# Nanobody design against the Actinomycetes UPF0225 protein FHR72_001602

Target sequence: MRSNEVCPCGSGTAFGACCLPLHLGERHAASAEQLMRSRYSAYVVGDSAYVWRTWHPRTRPAEVNDLEVTWRRLEILDRVAGQAGDDVGEVEFRAHHRVGVLHERSRFEMRAGRWFYVDGDLLD

Starting nanobody, numbered sequentially rather than by an antibody scheme: QLQLVESGGGLVQAGGSMRLSCAASRNIIFFSMGWHRQAPGKQRELVAKILFGKTDYADSVKGRFTISRDNTKNTVYLQMNSLKVEDTAVYYCAASRPMGYADYWGQGTQVTVSS

Structure prediction before any mutation:
């Protein structure tokens, strides 16, 4: 994906000005929502290293398995905490696929100045 | 979040066939579904997995076993043909979800192949 293309995360800004700097390690996510969006974009572009290193060590899988799923669109439905100064956050989202919708409320934790994905609940 | 229940195991003679079923408590369309087995004194090993029609098999079962799924019934199958005594094991259904943190496991079903 080129840096001037619209970011997959649905922010409406260019990938190079949105999620790419986070993928490159030039910046860290400032909020749980920004982490969620950047991880979604990483799944779309196939950056398994970013997905893995932003996964909380407590819950992190040995390898990232989901890069064979082609996501079409991300829809953020709700946010609970997850801002500067918070230790935890939640983001509820729908990830749209041609055959259906993955609906999850994800949990995030701040650890050593960086946000991490922990786990989430699948919602119908 | 997701419960898996295996069925269809039992005793079968070498050269025979058997079909295992795994019933899921919810929609599995986005899950990578698989079968693992554990023989006495051995480590659990992957037998077969399926995601969106894409399948993968352990070398020891290629050409003899077939994994399939029926998403309308939330069910995964393992058709086992040309069974050998070394296929004797407890067979477990497993699921992994995309963008998620956990694997889900069934209780296992015993398959015993007699000579």
């Amino acid at each position: 994906m080129r840096s001037n293309e619209v970011c997959p995360c649905g922010s409406g800004t260019a990938f190079g000005a949105c999620c790419l700097p986070l993928h490159l390690g030039e910046r860290h996510a400032a909020s749980a929502e920004q982490l969620m969006r950047s991880r979604y974009s990483a799944y779309v572009v196939g950056d398994s290293a970013y997905v893995w290193r932003t996964w909380h060590p407590r819950t992190r899988p040995a390898e990232v398995n989901d890069l064979e799923v082609t996501w079409r669109r991300l829809e953020i439905l709700d946010r609970v905490a997850g801002q500067a100064g918070d230790d935890v956050g939640e983001v509820e989202f729908r990830a749209h696929h041609r055959v259906g919708v993955l609906h999850e409320r994800s949990r995030f934790e701040m650890r050593a100045g960086r946000w991490f994905y922990v786990d989430g609940d699948l919602l119908d | 979040q997701l419960q898996l229940v295996e069925s269809g195991g039992g005793l079968v003679q070498a050269g025979g066939s058997m079909r295992l079923s795994c019933a899921a408590s919810r929609n599995i369309i986005f899950f990578s579904m698989g079968w693992h087995r554990q023989a006495p004194g051995k480590q659990r090993e992957l037998v077969a997995k399926i995601l969106f029609g894409k399948t993968d098999y352990a070398d020891s079962v290629k050409g003899r076993f077939t994994i399939s799924r029926d998403n309308t019934k939330n069910t995964v199958y393992l058709q086992m043909n040309s069974l050998k005594v070394e296929d004797t094991a407890v067979y477990y259904c497993a699921a992994s979800r995309p963008m998620g943190y956990a694997d889900y496991w069934g209780q296992g079903t015993q398959v015993t192949v007699s000579s």

All structures and effects on binding described here were predicted by computation, and none was measured in a laboratory.

## CDR1 and target Leu122

The first variant changed nanobody Phe31 to Val and was predicted to bind more weakly than the starting design, which served as the reference. Phe31, in CDR1, had rested against target Leu122. With valine, the nanobody could not be placed reliably on the target, so its new contacts were unknown.

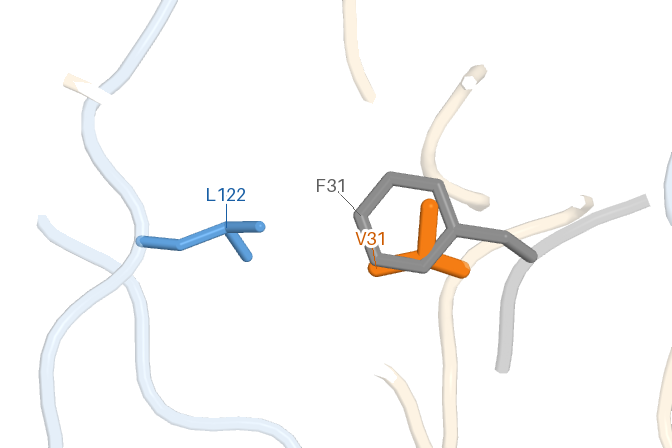
Phe31 to Val beside target Leu122, with the old side chain in gray, the new one in orange and the target in blue. Here and below, any dashes link polar atoms that lie close in one sampled model; only those that persist from model to model count as bonds in the text.

Phe31 to Ile was also disfavored by the calculation. Isoleucine only grazed target Leu122, and a hydrogen bond to that residue's backbone passed from nanobody Gln1 to Arg26. Valine and isoleucine are hydrophobic but shorter than phenylalanine, suggesting that this position needed the ring's reach.

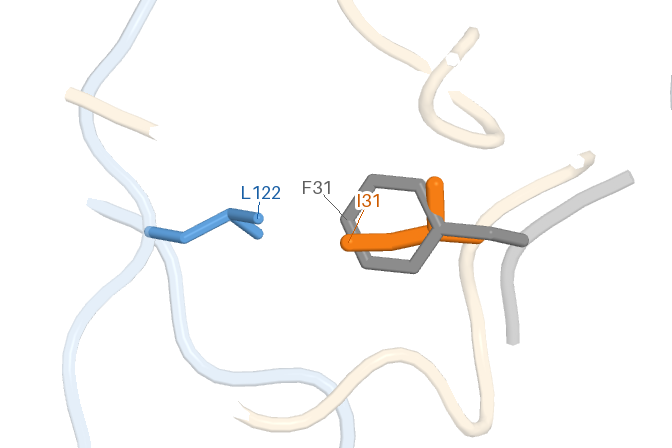
Phe31 to Ile, next to target Leu122.

Pairing Arg26 to Trp in CDR1 with Lys54 to Tyr in CDR2 gave a predicted loss. Arg26 had touched target Leu122 and formed a salt bridge with Asp124, while Lys54 had paired with target Glu68. Removing both positive charges may have hurt beside these acidic residues, but no dependable complex emerged to show this.

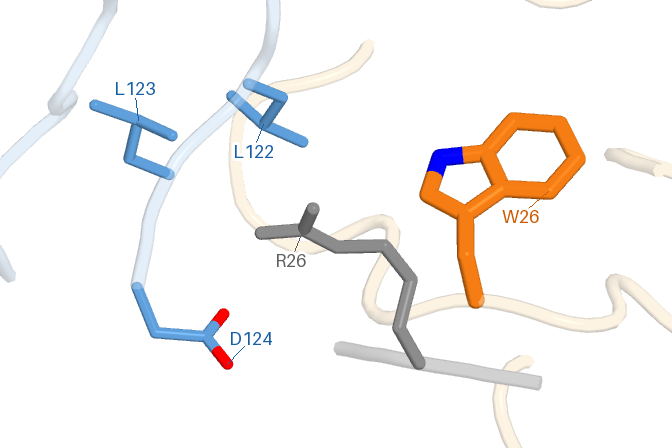
Arg26 to Trp, with target Leu122, Leu123 and Asp124.

## CDR3 and the neighboring CDR2 contacts

A variant combining Pro98 to Val and Tyr101 to Gln, both in CDR3, was predicted to bind far more tightly and became the reference. Val98 kept proline's contact with target Asp66 and exchanged Val69 for Trp71. Gln101 stayed against target Trp55 but gave up tyrosine's contacts with Thr59 and Asp119.

Elsewhere, nanobody Arg97 gained a hydrogen bond to target Tyr117, while Gln1 lost one to Asp121; Lys54 and Met99 no longer packed against target Glu68 and Phe93, respectively. Replacing a rigid proline and a bulky ring may have let the loop settle better, although neither mutation was tested alone.

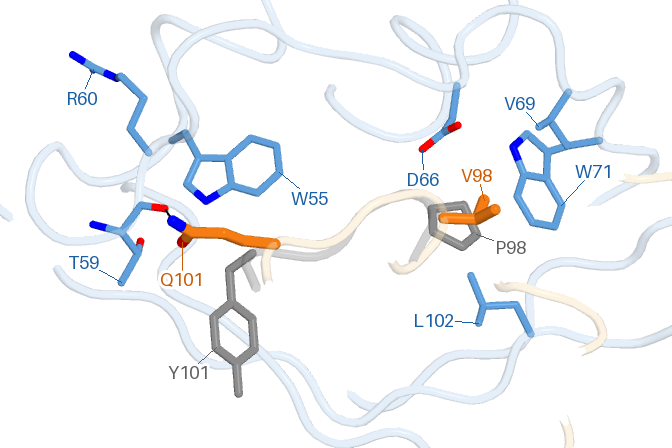
Pro98 to Val and Tyr101 to Gln, with target residues including Trp55, Asp66 and Trp71.

Changing Gly53 to Asp left predicted binding about level with the new reference, and the mutation was not kept. This CDR2 glycine had no consistent partner, whereas aspartate formed a salt bridge with target Arg98. The cost of taking water away from both charges may have offset their attraction.

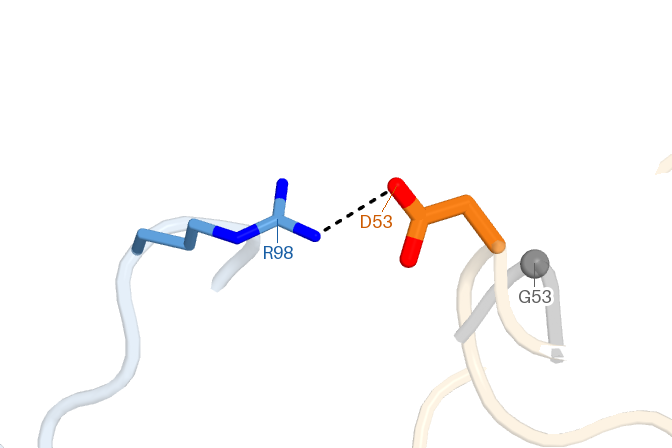
Gly53 to Asp, alongside target Arg98.

The calculation strongly disfavored Phe31 to Tyr together with Val98 to Arg. Phe31 had contacted target Leu122, and Val98 had lain against target Asp66 and Trp71. The variant had no trustworthy binding orientation, so crowding by the long arginine or a poorly accommodated tyrosine hydroxyl remained only possibilities.

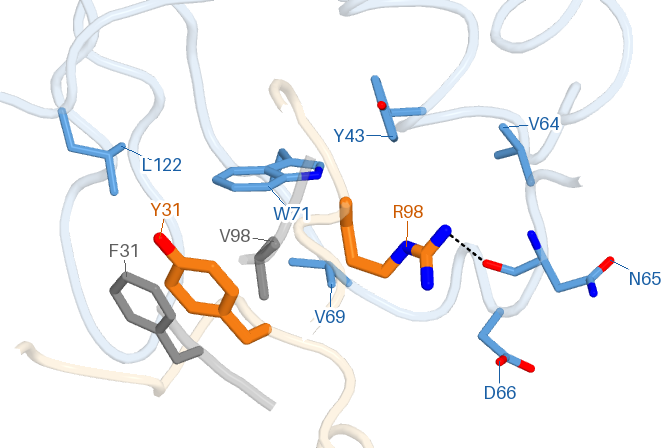
Val98 to Arg and Phe31 to Tyr, with target residues including Asp66, Trp71 and Leu122.

With Arg97 to Gln and Met99 to Phe, the nanobody was expected to be a weaker binder. Gln97 still touched target Leu122, but offered Glu104 a hydrogen bond in place of a salt bridge and lost the bond to Tyr117. Phe99 retained target Tyr43 and Leu102, left Trp71, and reached Met36, Tyr40 and Phe93. The lost charge, the stiffer ring or both could have been responsible.

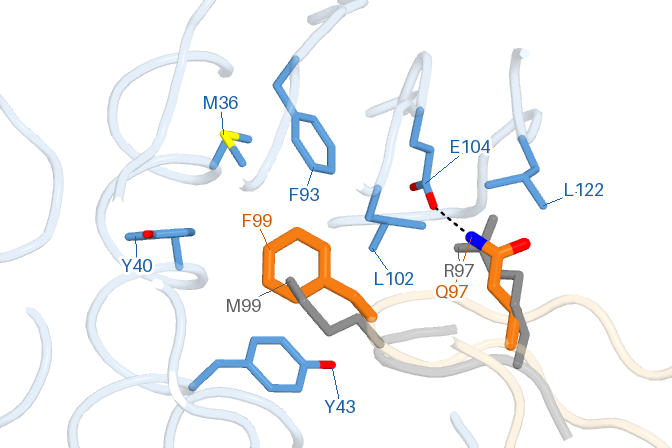
Arg97 to Gln and Met99 to Phe, with target residues including Tyr43, Phe93 and Glu104.

Val98 to Asn made little difference to predicted binding, so valine stayed. Asparagine lay against target Tyr43 and Trp71 and hydrogen-bonded to Trp71 and the Asp66 backbone. Nanobody Ser32 and Lys49 gained polar links to target Asp66, as did Gln1 to the Gly120 backbone, while Arg97 lost its bond to Tyr117. The richer polar network apparently only matched what valine provided.

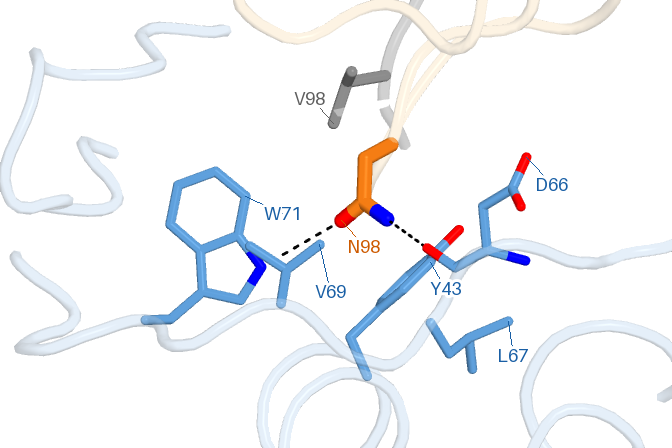
Val98 to Asn, near target Tyr43, Asp66 and Trp71.

In CDR2, Phe52 to Ser was predicted to diminish binding. The ring had covered target Val69, His97 and Val99, whereas serine merely brushed Glu68 and Val69. Nanobody Lys54 regained contact with target Glu68 and the Met99 backbone bonded to target Asp66, but these seemingly could not replace the lost hydrophobic packing.

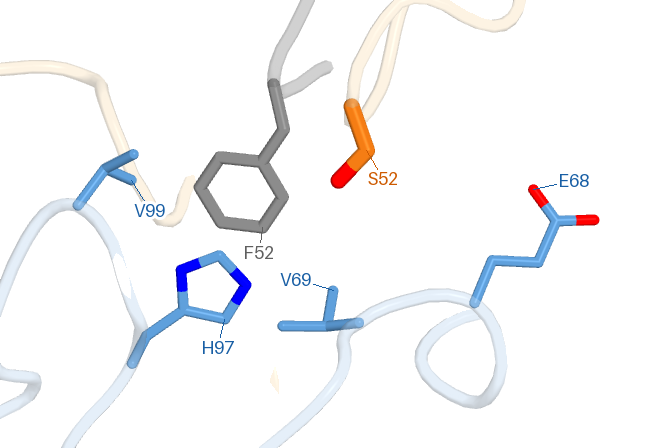
Phe52 to Ser, with target Glu68, Val69, His97 and Val99.

Gln101 to Asp was neither favored nor disfavored by the calculation, and the reference stood. Aspartate kept the contact with target Trp55 and added Asp119. Its tolerance beside another acidic residue suggested that position 101 was fairly permissive in this version of the loop.

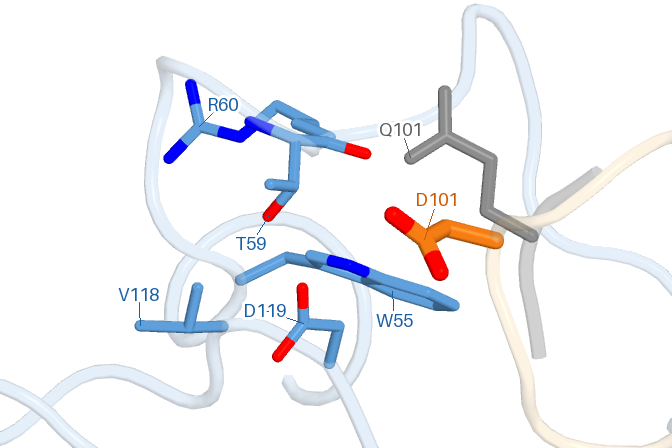
Gln101 to Asp, with target residues including Trp55 and Asp119.

## Around the target strands carrying Leu102 and Tyr117

A large predicted loss followed when Phe30 to Ile was combined with Met99 to Tyr. Phe30 had spanned target Trp71, His97, Gly100, Val101 and Leu102, while Met99 had touched target Tyr43, Trp71 and Leu102. Both mutations thus altered side chains serving one largely hydrophobic patch, but the modelled complex was too uncertain to interpret.

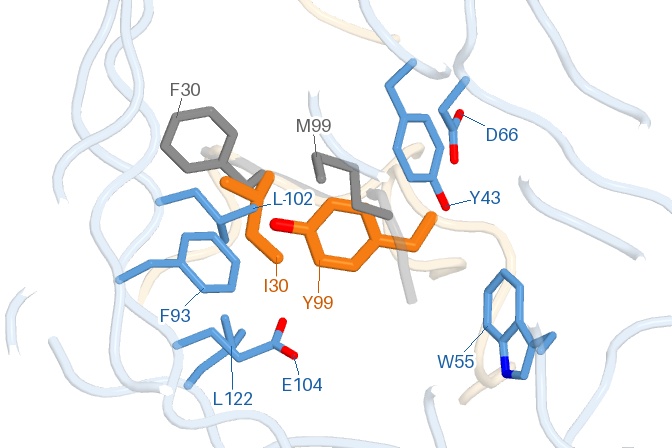
Phe30 to Ile and Met99 to Tyr, overlaid on the reference's pose, with target residues including Tyr43, Phe93 and Leu102.

The variant with Arg26 to Tyr and Met99 to Tyr was expected to be a much weaker binder. Tyr26 lost arginine's hold on target Leu122 and Asp124. Tyr99 kept target Tyr43 and Leu102 but traded Trp71 for Phe93, Glu104 and Tyr117. Nanobody Val98 also left Trp71, and Arg97 lost its bond to Tyr117. A ring at position 99 may have displaced its neighbors, though its effect was not isolated.

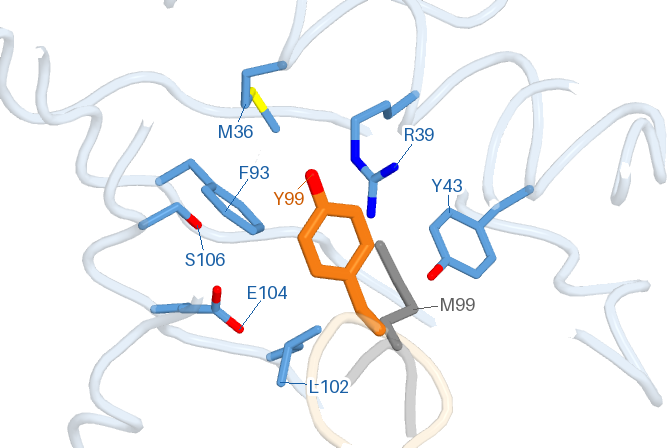
Met99 to Tyr, among target residues including Tyr43, Phe93, Leu102 and Glu104.

Predicted binding was essentially unchanged by Lys54 to Asn, which was not carried forward. Lysine had only a marginal contact with target Glu68 in this reference, so there was probably little to lose. Asparagine found no lasting partner, and the nanobody's Met99 backbone gained a hydrogen bond to target Asp66.

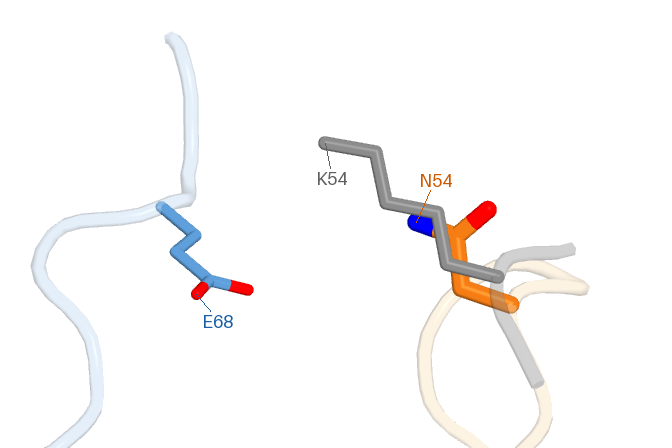
Lys54 to Asn, beside target Glu68.

Gly100 to Asn was predicted to boost binding greatly, and this variant became the reference. Glycine had scarcely reached target Trp55, whereas asparagine hydrogen-bonded to target Tyr117, taking over from nanobody Arg97. The Met99 backbone gained hydrogen bonds to target Tyr43 and Asp66, and Gln101 gained one to the backbone of target Glu63. The new side chain plausibly anchored CDR3 in a shape that helped its neighbors engage.

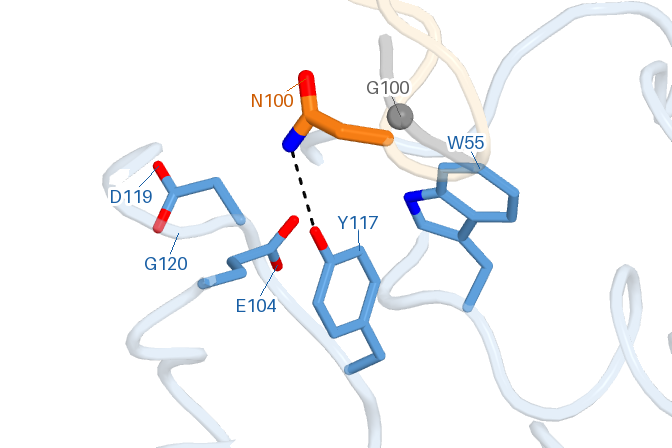
Gly100 to Asn, with target residues including Trp55, Glu104 and Tyr117.

## The aromatic contacts and their polar surroundings

Together, Phe30 to Gln and Gln101 to Ser were heavily disfavored by the calculation. Gln30 abandoned the patch around target Trp71 and Leu102 for Leu122 and hydrogen bonds to the His103 and Leu123 backbones. Gln101 had contacted target Trp55, Pro61, Val64 and Asn65 and bonded to the Glu63 and Asn65 backbones; serine managed only Pro61 and a bond to the Thr59 backbone. Nanobody Phe52 spread onto target Trp71 and Gly100, apparently without making up for the lost packing.

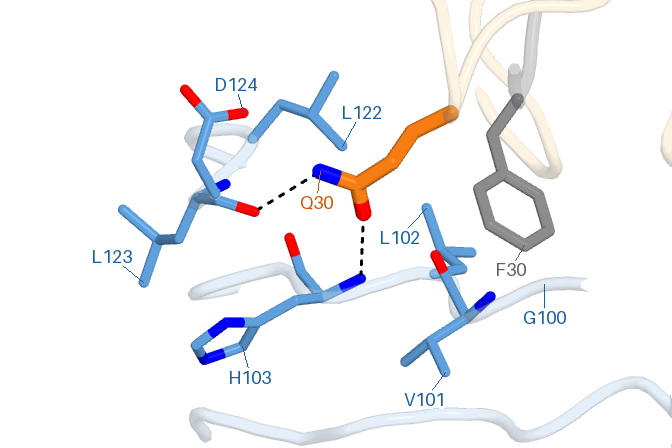
Phe30 to Gln, with target residues including Leu102, His103, Leu122 and Leu123.

Phe52 to Asn plus Asn100 to Val was predicted to bind far more weakly. Asn52 lost target His97 and Val99 and hardly reached Val69. Val100 pressed against target Glu104 and Tyr117 but could not supply asparagine's hydrogen bond, and nanobody Gln101 lost its bonds to the target backbone. Both sites probably contributed, given the earlier single mutations.

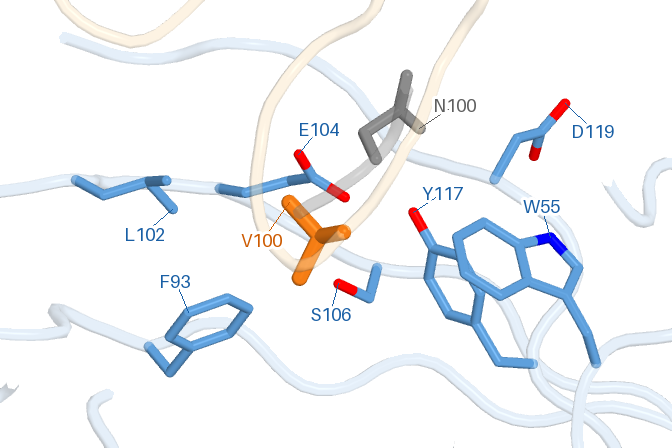
Asn100 to Val, with target residues including Glu104 and Tyr117.

Arg26 to Ser produced no clear predicted gain or loss, and arginine was retained. Serine made no persistent contact. In this reference, however, Arg26 touched target Leu122 without its original salt bridge to Asp124, which may explain why it was dispensable.

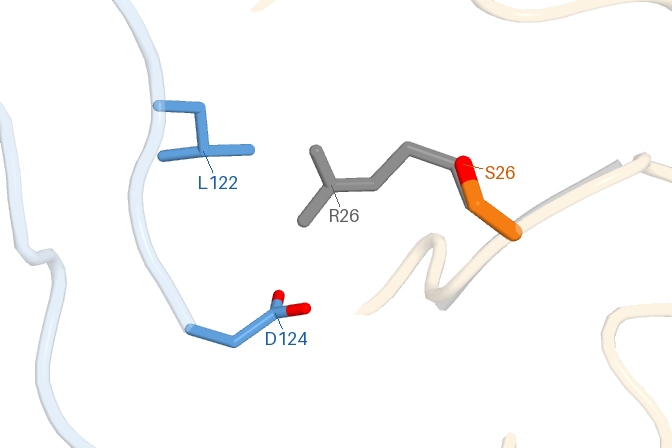
Arg26 to Ser, near target Leu122 and Asp124.

Combining Phe30 to Tyr with Arg97 to Phe was predicted to diminish binding sharply. Phe30 had occupied the target's Trp71 and Leu102 patch, while Arg97 had paired with target Glu104, bonded to the Gly120 backbone and touched Leu122. A phenylalanine side chain cannot make those polar links, but without a credible arrangement of the complex the cause stayed unresolved.

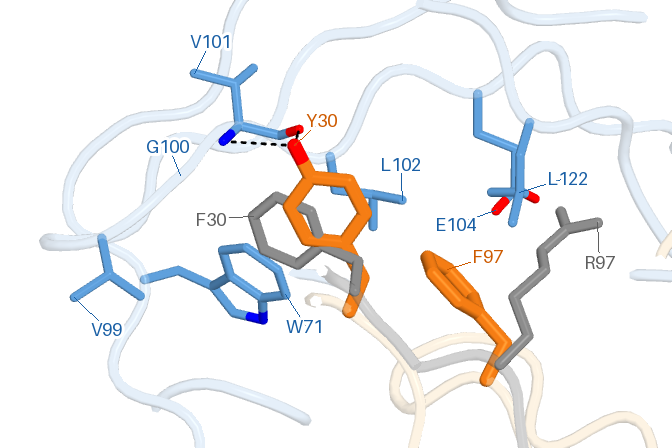
Phe30 to Tyr and Arg97 to Phe, with target residues including Trp71, Leu102 and Glu104.

The nanobody carrying Phe30 to Val and Gln101 to His was expected to be a weaker binder. Val30 kept target Gly100, Val101 and Leu102 but lost Trp71 and His97, and His101 retained only target Trp55. The Met99 backbone also lost its bonds to target Tyr43 and Asp66. New contacts, including a salt bridge from Lys54 to target Glu68, seemed insufficient to compensate.

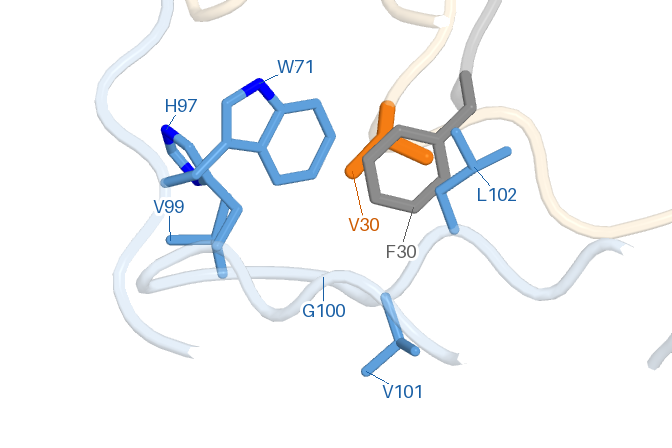
Phe30 to Val, with target residues including Trp71, His97 and Leu102.

## The complete interface

The best design carried Pro98 to Val, Gly100 to Asn and Tyr101 to Gln. It was predicted to bind far more tightly than the starting nanobody, and its interface was modelled with confidence.

Final sequence: QLQLVESGGGLVQAGGSMRLSCAASRNIIFFSMGWHRQAPGKQRELVAKILFGKTDYADSVKGRFTISRDNTKNTVYLQMNSLKVEDTAVYYCAASRVMNQADYWGQGTQVTVSS

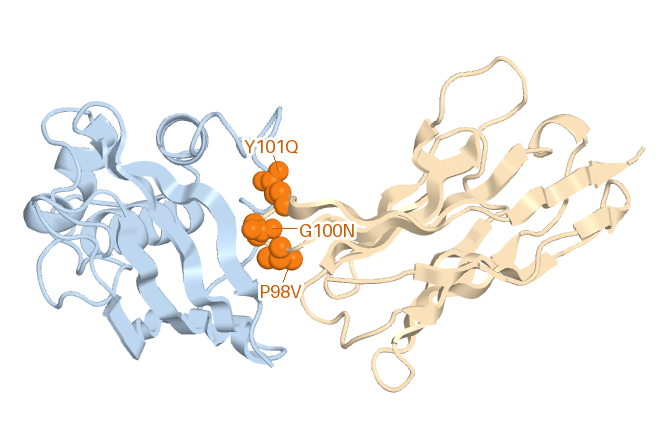
The whole final complex, with the target in pale blue, the nanobody in pale orange and the mutated side chains as orange spheres.

The predictions favored a binder with phenylalanines in CDR1 and CDR2: Phe30 on the target's Trp71 and Leu102 patch, Phe31 on target Leu122, and Phe52 on target Val69, His97 and Val99. Single mutations supported the rings at 31 and 52, whereas the evidence for Phe30 came from paired changes.

In CDR3, they favored a positive Arg97 opposite target Glu104, a compact valine or asparagine at 98 beside target Trp71, and a flexible Met99 against target Tyr43, Trp71 and Leu102, although positions 97 and 99 were never changed alone. Asn100, bonded to target Tyr117, gave the clearest predicted gain from one mutation. With it present, Gln101 reached the backbone of the target's Glu63 to Asn65 loop.

The calculations argued against shrinking the phenylalanines, and against combinations that removed the charge at 97, put arginine at 98, placed a ring at 99 or gave up the hydrogen bond at 100. Binder positions 26, 53 and 54 tolerated the single polar replacements tried, and an added salt bridge or hydrogen bond did not by itself ensure tighter predicted binding.